Researcher: The target is a helix-turn-helix transcriptional regulator from Streptomyces: MTVRLQRKIRRITNTLDLANRPVTAQDLQRVTCYGPATIYPALHRLLAAGWIELVGGPRGVAAYELTARGRAAAGLDRPDVRSTS

The starting antibody Fv, numbered sequentially along each chain, is: VH: QVQLVQSGSEVKKPGASVTVSCKASGYTFTGSLIHWVRQAPGQGLEWIGWITSYDGFKNYGQKFEDRVSMTRETSISTAYMELRSLRSDDTAVYYCLTQRGSGGRYFRYWGQGTLVTVSS VL: DIQMTQSPSTLSASVGDRVTITCRASQTVYSSLAWYQQKPGKAPNILIYKASNLHNGVPARFSGGGSGTEFTLTISGLQPDDFATYYCQQYDPPPYTFGQGTKVEIK

Predicted structure:
Amino acid sequence: MTVRLQRKIRRITNTLDLANRPVTAQDLQRVTCYGPATIYPALHRLLAAGWIELVGGPRGVAAYELTARGRAAAGLDRPDVRSTS
Amino acid sequence: QVQLVQSGSEVKKPGASVTVSCKASGYTFTGSLIHWVRQAPGQGLEWIGWITSYDGFKNYGQKFEDRVSMTRETSISTAYMELRSLRSDDTAVYYCLTQRGSGGRYFRYWGQGTLVTVSS
Amino acid sequence: DIQMTQSPSTLSASVGDRVTITCRASQTVYSSLAWYQQKPGKAPNILIYKASNLHNGVPARFSGGGSGTEFTLTISGLQPDDFATYYCQQYDPPPYTFGQGTKVEIK
């Protein structure tokens, strides 16, 4: 993975962590200032790695949030607030 | 409510291909992933892969990567799975599934299954 | 790939018994673990998601436990309708993988 791609992944995972709720691809584009040509390949990579999951958003629009694996891999774990359920 | 209806049973010879269709209703198709799973007679379940309904991104299990193609047609809310170069050990019931719902990639809604029999 | 191993493979029990099925993952799946019930000739039905969450409409005698690499499905007060095969499934990273199944036979 290139340094440029690593930075993009980190910005996306940080954005998902700070939101602490499902985020749409459009909201990710707005917050990160990345276009669709960056956002969608990154989301696909994160989905395939199991770092994010696709959930339903408003009106059934696809939204994303970090998984426990994604938080651990990105160094975003918060042991004292982690839920097992 | 949410329903996945699959195409009918198929009988194929070794070396042939099969395409199974899966028509979704009762929810917004483009907001989901469609997964495919199979179950050989008297055996357990095996995940084949997924396709994202919105943009057609595919993630295949390594075992199937060279022989499977997943597509979808959003205008008719239908997903397709093609399995090529069939062998007798591909005989199984093939299921499409969706994970509509909060917080998971678990399989809440299953199609009725499509039996594919591969025999010479 | 994360391998899921169930035990026992077959279980015989009487109506009213408490039965426990175990599922072990080859590496952590955190709590991304589901349990399914399958009856002959039908698709599996979801029982438990996120290791311990009972899916709507599933009888309260079913419960799930565990996290990480070791998980259990418990049926408290086995009923005739519970004759079926049970599968665990991890949904943490792809490829998603299933246990080999546990057939519950009622004496």
């Amino acid at each position: 993975m290139t340094v440029r791609l690593q930075r993009k992944i980190r910005r996306i995972t940080n954005t998902l962590d700070l939101a602490n709720r499902p985020v749409t691809a459009q909201d990710l584009q707005r917050v990160t200032c990345y276009g669709p040509a960056t956002i969608y390949p990154a989301l696909h990579r994160l989905l395939a790695a199991g770092w994010i999951e696709l959930v339903g958003g408003p009106r059934g629009v696809a939204a994303y949030e970090l998984t426990a694996r994604g938080r651990a891999a990105a160094g975003l774990d918060r042991p004292d607030v982690r839920s097992t359920s | 409510q949410v329903q996945l209806v699959q195409s009918g049973s198929e009988v194929k010879k070794p070396g042939a291909s099969v395409t199974v269709s899966c028509k979704a209703s009762g929810y917004t198709f483009t907001g989901s992933l469609i997964h495919w799973v199979r179950q050989a007679p008297g055996q357990g379940l095996e995940w084949i892969g997924w396709i994202t309904s919105y943009d057609g991104f595919k993630n295949y299990g390594q075992k199937f990567e060279d022989r499977v193609s997943m597509t979808r047609e959003t205008s008719i809310s239908t997903a397709y799975m093609e399995l090529r170069s069939l062998r007798s050990d591909d005989t199984a019931v093939y299921y499409c599934l969706t994970q509509r719902g909060s917080g998971g990639r678990y399989f809440r809604y299953w199609g009725q299954g499509t039996l594919v029999t591969v025999s010479s | 790939d994360i391998q899921m191993t169930q035990s026992p493979s077959t279980l015989s029990a009487s109506v009213g018994d408490r039965v426990t099925i175990t599922c072990r993952a080859s590496q952590t799946v955190y709590s991304s673990l589901a349990w399914y019930q399958q009856k002959p000739g039908k698709a599996p039905n979801i029982l438990i998601y996120k290791a311990s969450n009972l899916h709507n409409g599933v009888p309260a005698r079913f419960s799930g436990g565990g996290s990480g690499t070791e998980f259990t499905l418990t049926i408290s007060g086995l009923q005739p309708d519970d004759f079926a095969t049970y599968y665990c499934q991890q949904y943490d990273p792809p490829p998603y993988t299933f246990g080999q199944g546990t057939k519950v036979e009622i004496k």

Modeller: Every structure and every change in binding discussed here is computed by a model, not measured.

Researcher: What does L:D92T/L:P94A do in the light chain's CDR-L3?

Modeller: L:D92 starts in a salt bridge with target R69, and L:P94 rests against A48; residues without a chain prefix are the target's. The modelled interface deteriorates sharply. The variant cannot be placed reliably, perhaps because the charge pair is gone, though either substitution could be responsible.

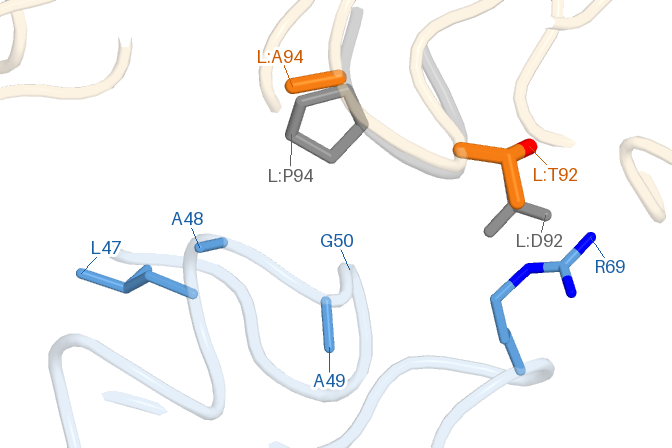
L:D92T/L:P94A is overlaid on the earlier pose near A48 and R69, with old side chains gray, new ones orange and target residues blue. These views use one predicted model apiece and draw its polar contacts as dashes; the description keeps to bonds found in a majority of the models.

Researcher: And H:F57W/L:P94H, which also alters the heavy chain?

Modeller: H:F57 in CDR-H2 lies against H44, and L:P94 against A48. The predicted effect is strongly negative. No dependable binding arrangement emerges. Both replacements are larger, so crowding is plausible, but their effects cannot be separated.

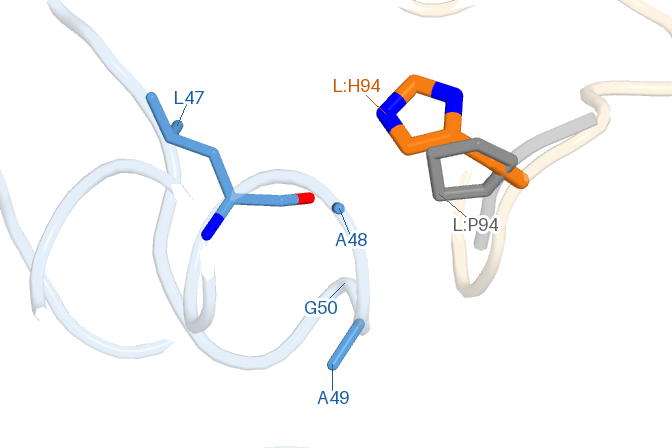
L:P94H is shown beside target residues L47 to G50.

Researcher: What about H:D55E?

Modeller: This CDR-H2 aspartate hydrogen-bonds to H44. The modelled interface improves, making this variant the current lead. The glutamate lies against Y40 and hydrogen-bonds to Y64, and the binder shifts: H:T52 meets L54, H:Y54 meets A62 and H:F57 reaches Y40, while H:R105 loses its salt bridge to E53. The extra methylene probably lets the same acidic group reach a partner that suits a better overall fit.

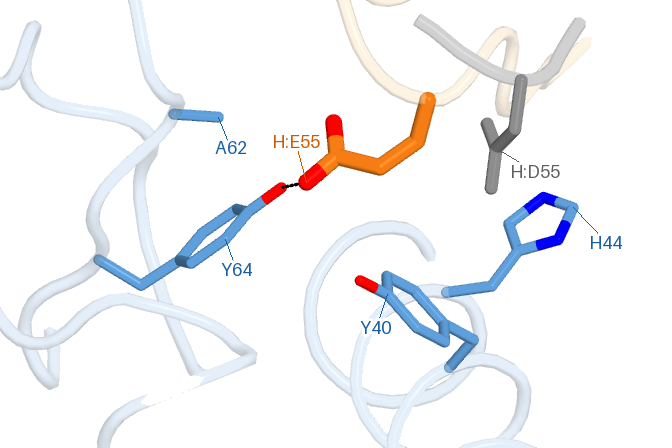
H:D55E is shown with Y40, H44, A62 and Y64.

Researcher: How does H:F57W fare alone on that background?

Modeller: The phenylalanine now nestles among Y40, L43, H44 and L47 on a target helix. With tryptophan, the modelled interface deteriorates badly. Its placement is uncertain, and I infer that the larger, differently shaped ring fits this site poorly.

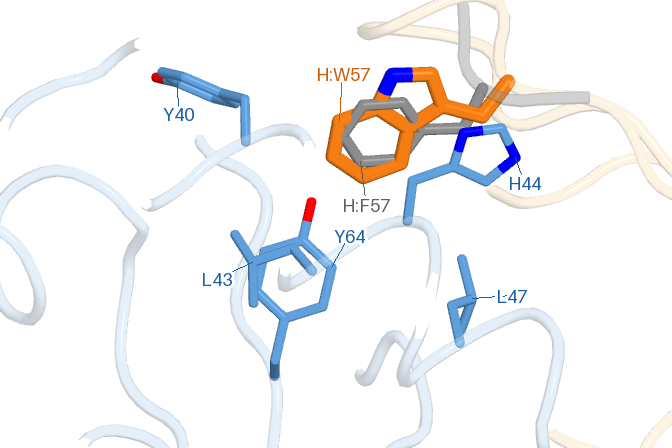
H:F57W appears among Y40, L43, H44, L47 and Y64.

Researcher: What happens with H:Y54F?

Modeller: This CDR-H2 tyrosine leans on V61 and A62 in a target strand. The predicted effect is neutral, so tyrosine stays. Phenylalanine holds no lasting contact; elsewhere H:L33 gains contact with L54 and H:N59 loses A48. The tyrosine's packing seems dispensable, or the changes offset each other.

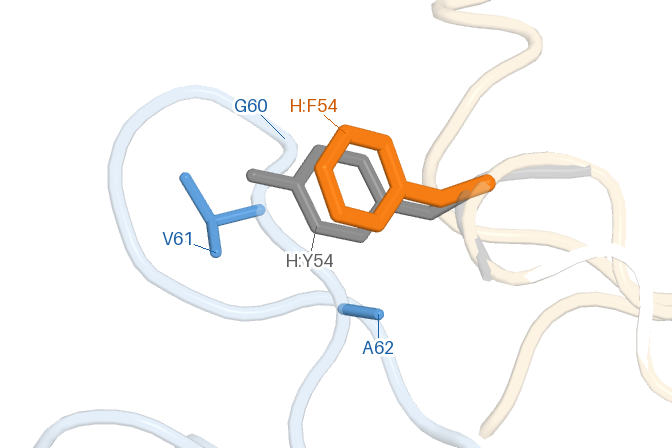
H:Y54F is drawn beside G60, V61 and A62.

Researcher: And L:P93N?

Modeller: That CDR-L3 proline sits against R69. The modelled interface is essentially unchanged, and proline is kept. Asparagine touches R69 too, suggesting that this contact does not require the proline ring.

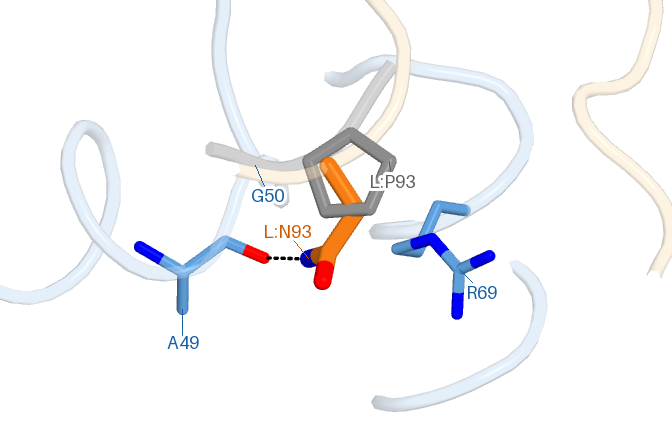
L:P93N is shown with A49, G50 and R69.

Researcher: What does H:F57I do?

Modeller: It replaces the ring contacting Y40, L43, H44 and L47, and the predicted effect is strongly negative. The model finds no trustworthy placement. Hydrophobicity alone is apparently insufficient: a branched aliphatic chain cannot offer phenylalanine's flat face.

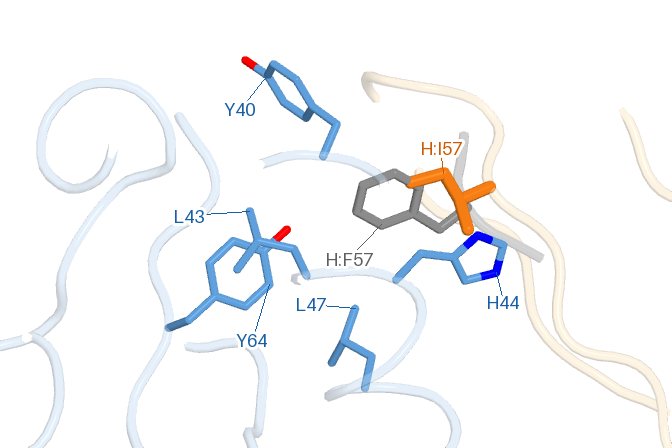
H:F57I is overlaid on the earlier pose among Y40, L43, H44 and L47.

Researcher: How about L:N53D/L:D92G?

Modeller: L:N53 in CDR-L2 has no stable target contact, whereas L:D92 pairs with R69. The modelled interface deteriorates severely, leaving the new contacts uncertain. Losing the salt bridge is the likelier cause, but the added CDR-L2 charge could contribute.

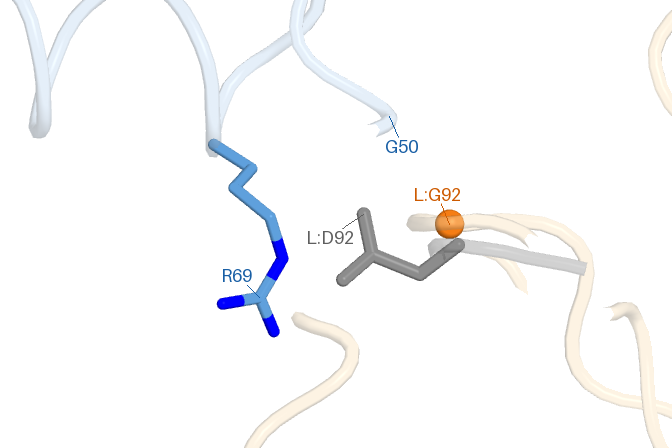
L:D92G is overlaid on the earlier pose near G50 and R69.

Researcher: What follows from H:E55Q?

Modeller: The glutamate touches Y40 and hydrogen-bonds to Y64. A large negative effect is predicted, with no reliable docking arrangement. Glutamine has similar reach but no charge, and even the shorter aspartate supported a defined interface. The carboxylate therefore seems important, perhaps as a stronger hydrogen-bond acceptor.

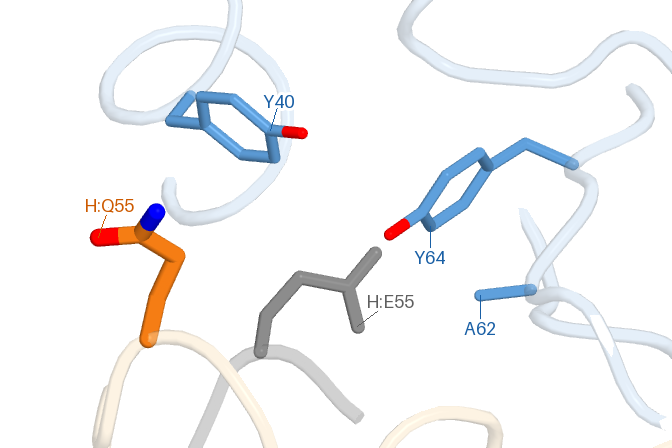
H:E55Q appears with Y40, A62 and Y64.

Researcher: And H:K58T/H:R108F?

Modeller: H:K58 in CDR-H2 hydrogen-bonds to H44 through its backbone; H:R108 in CDR-H3 has no persistent target contact. The predicted effect is positive, and both substitutions join the current lead. Threonine keeps the backbone bond, phenylalanine makes no lasting contact, and H:Y106 gains a hydrogen bond to E53. The benefit may be indirect, through loop positioning or reduced positive charge, and neither substitution can be credited alone.

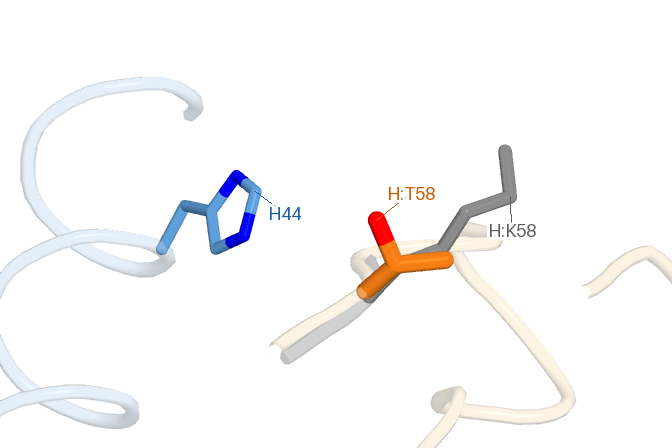
H:K58T is shown next to H44.

Researcher: What about H:T30D in CDR-H1?

Modeller: The threonine rests on G60 and hydrogen-bonds to its backbone. The modelled interface holds about level, and threonine remains. Aspartate only grazes G60, so that hydrogen bond probably contributes little.

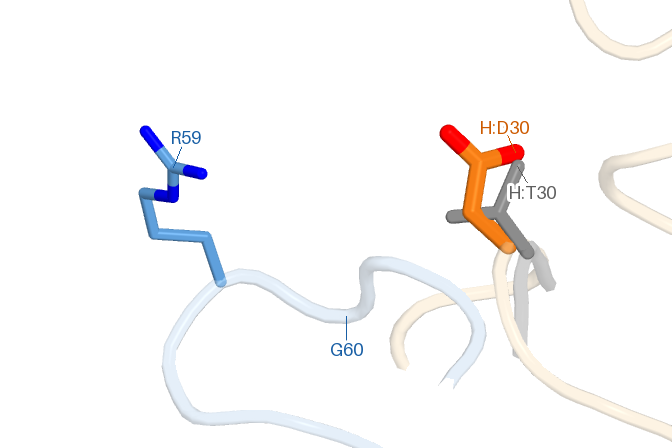
H:T30D is drawn with R59 and G60.

Researcher: How does L:D92W fare?

Modeller: Here the aspartate that pairs with R69 is replaced by itself. The modelled interface deteriorates greatly, and the binder has no well-defined position. Tryptophan's bulk may matter, but the variants carrying small threonine or glycine fared similarly, which points to the lost negative charge as the common factor.

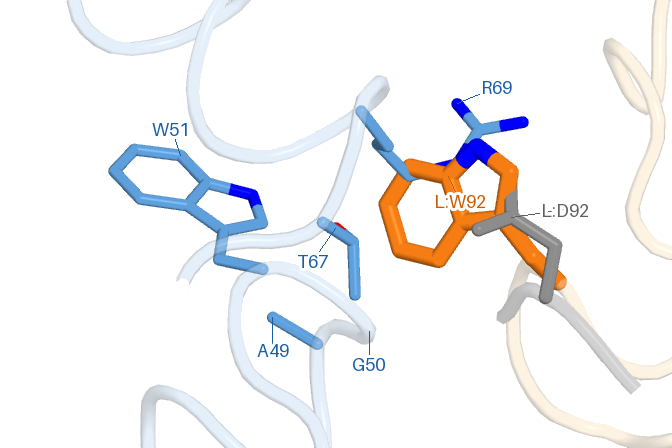
L:D92W is overlaid on the earlier pose near G50, W51, T67 and R69.

Researcher: What does H:G101R do?

Modeller: This CDR-H3 glycine shares a backbone-to-backbone hydrogen bond with G56. The predicted effect is strongly positive, and the variant becomes the current lead. Arginine preserves that bond, lies along E53 and V55, and forms salt bridges with E53 and E65. H:Y54 also gains contact with G60, while L:K50 loses its salt bridge to E53. A long cationic side chain likely suits this acidic strand surface, which glycine had no side chain to reach.

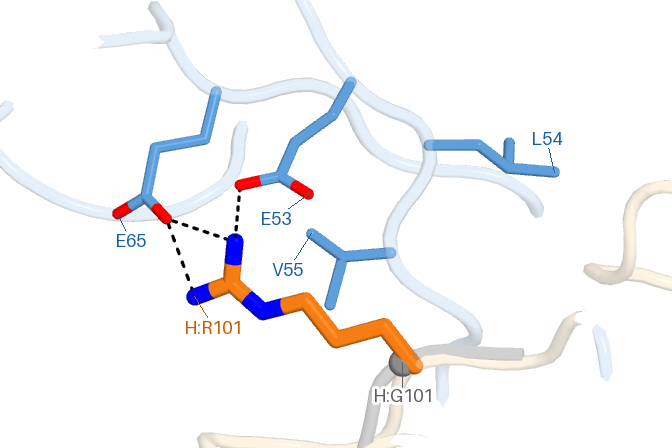
H:G101R is shown with E53, L54, V55 and E65.

Researcher: And H:F57Y?

Modeller: It adds a hydroxyl to the ring seated among Y40, L43, H44 and L47. The modelled interface deteriorates sharply. Tyrosine keeps those contacts and even hydrogen-bonds to the Y40 backbone, but H:E55 loses its packing against Y40. Accommodating a polar group in this snug site may cost more than the new bond returns.

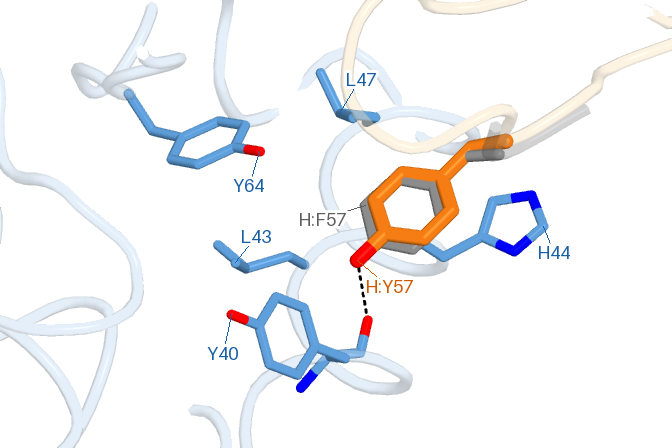
H:F57Y appears among Y40, L43, H44, L47 and Y64.

Researcher: What about H:F57W/H:R101M?

Modeller: H:F57 occupies that same helical site, while H:R101 bridges E53 and E65 and touches V55. The predicted effect is heavily negative. Tryptophan trades L47 for Y64; methionine keeps V55 and the G56 backbone bond but loses the salt bridges. H:Y54 also slips off G60, and H:E55 off Y40. Since tryptophan alone was already very unfavorable, methionine's share is unknown.

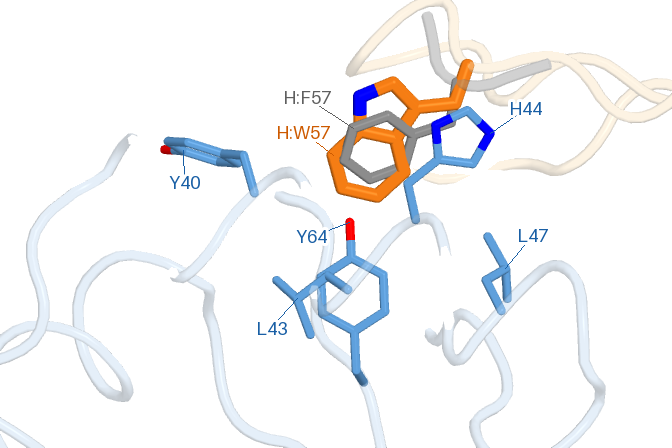
H:F57W is drawn with Y40, L43, H44, L47 and Y64.

Researcher: How does H:R101K compare?

Modeller: The arginine engages E53, V55, G56 and E65. The modelled interface stays much the same, so arginine is retained. Lysine reproduces those contacts, salt bridges included, and H:R100 gains contact with G56. A positive charge on a long side chain appears to matter more than the particular basic group.

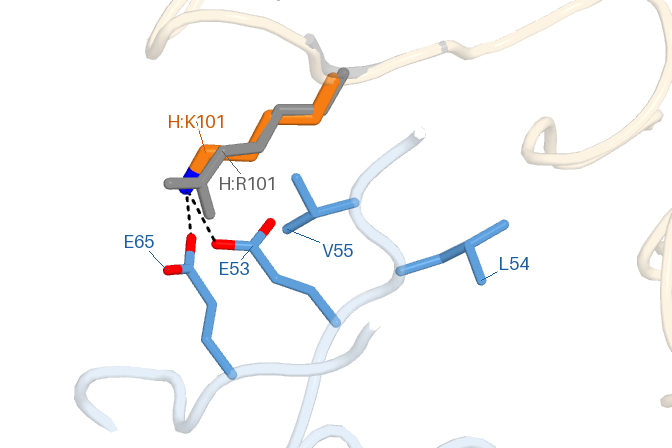
H:R101K is shown beside E53, L54, V55 and E65.

Researcher: And H:S102I?

Modeller: This CDR-H3 serine only brushes G56. The predicted effect is negligible, and serine stays. Isoleucine finds no consistent contact, so its added hydrophobic surface probably goes unused.

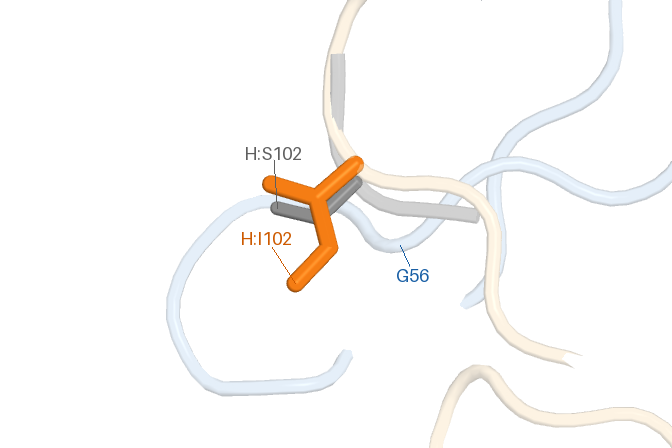
H:S102I is drawn near G56.

Researcher: Which design is best overall?

Modeller: The one carrying H:D55E/H:K58T/H:G101R/H:R108F. Its modelled interface improves greatly on the start and is predicted with confidence. Its sequence is: VH: QVQLVQSGSEVKKPGASVTVSCKASGYTFTGSLIHWVRQAPGQGLEWIGWITSYEGFTNYGQKFEDRVSMTRETSISTAYMELRSLRSDDTAVYYCLTQRRSGGRYFFYWGQGTLVTVSS VL: DIQMTQSPSTLSASVGDRVTITCRASQTVYSSLAWYQQKPGKAPNILIYKASNLHNGVPARFSGGGSGTEFTLTISGLQPDDFATYYCQQYDPPPYTFGQGTKVEIK

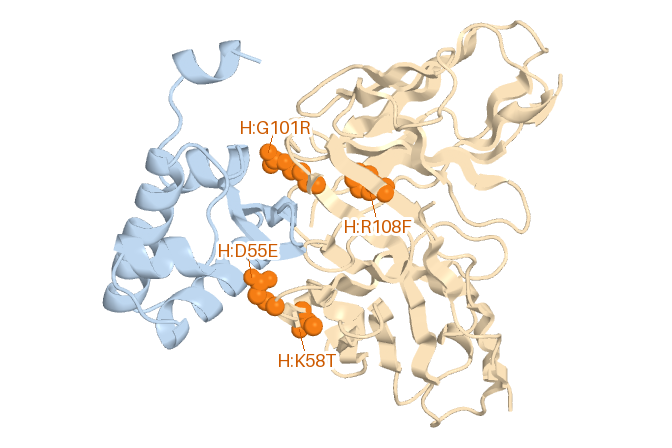
The whole final complex shows the target in pale blue and the binder in pale orange, with side chains that differ from the start as orange spheres.

Researcher: What does this target want from a binder?

Modeller: The predictions favor phenylalanine at H:57 against the helical patch of Y40, L43, H44 and L47, with glutamate at H:55 reaching Y40 and Y64. They also favor complementary charges: arginine or lysine at H:101 for E53 and E65, and aspartate at L:92 for R69. H:T58 and H:F108 are favored as a pair, with their individual roles unresolved.

They argue against enlarging H:F57, adding a hydroxyl to it or swapping it for isoleucine, and against removing the charge at H:55 or L:92. Keeping L:P94 against A48 is prudent, although it was never changed alone. H:30, H:54, H:102 and L:93 each tolerate the substitution tried, without predicted gain.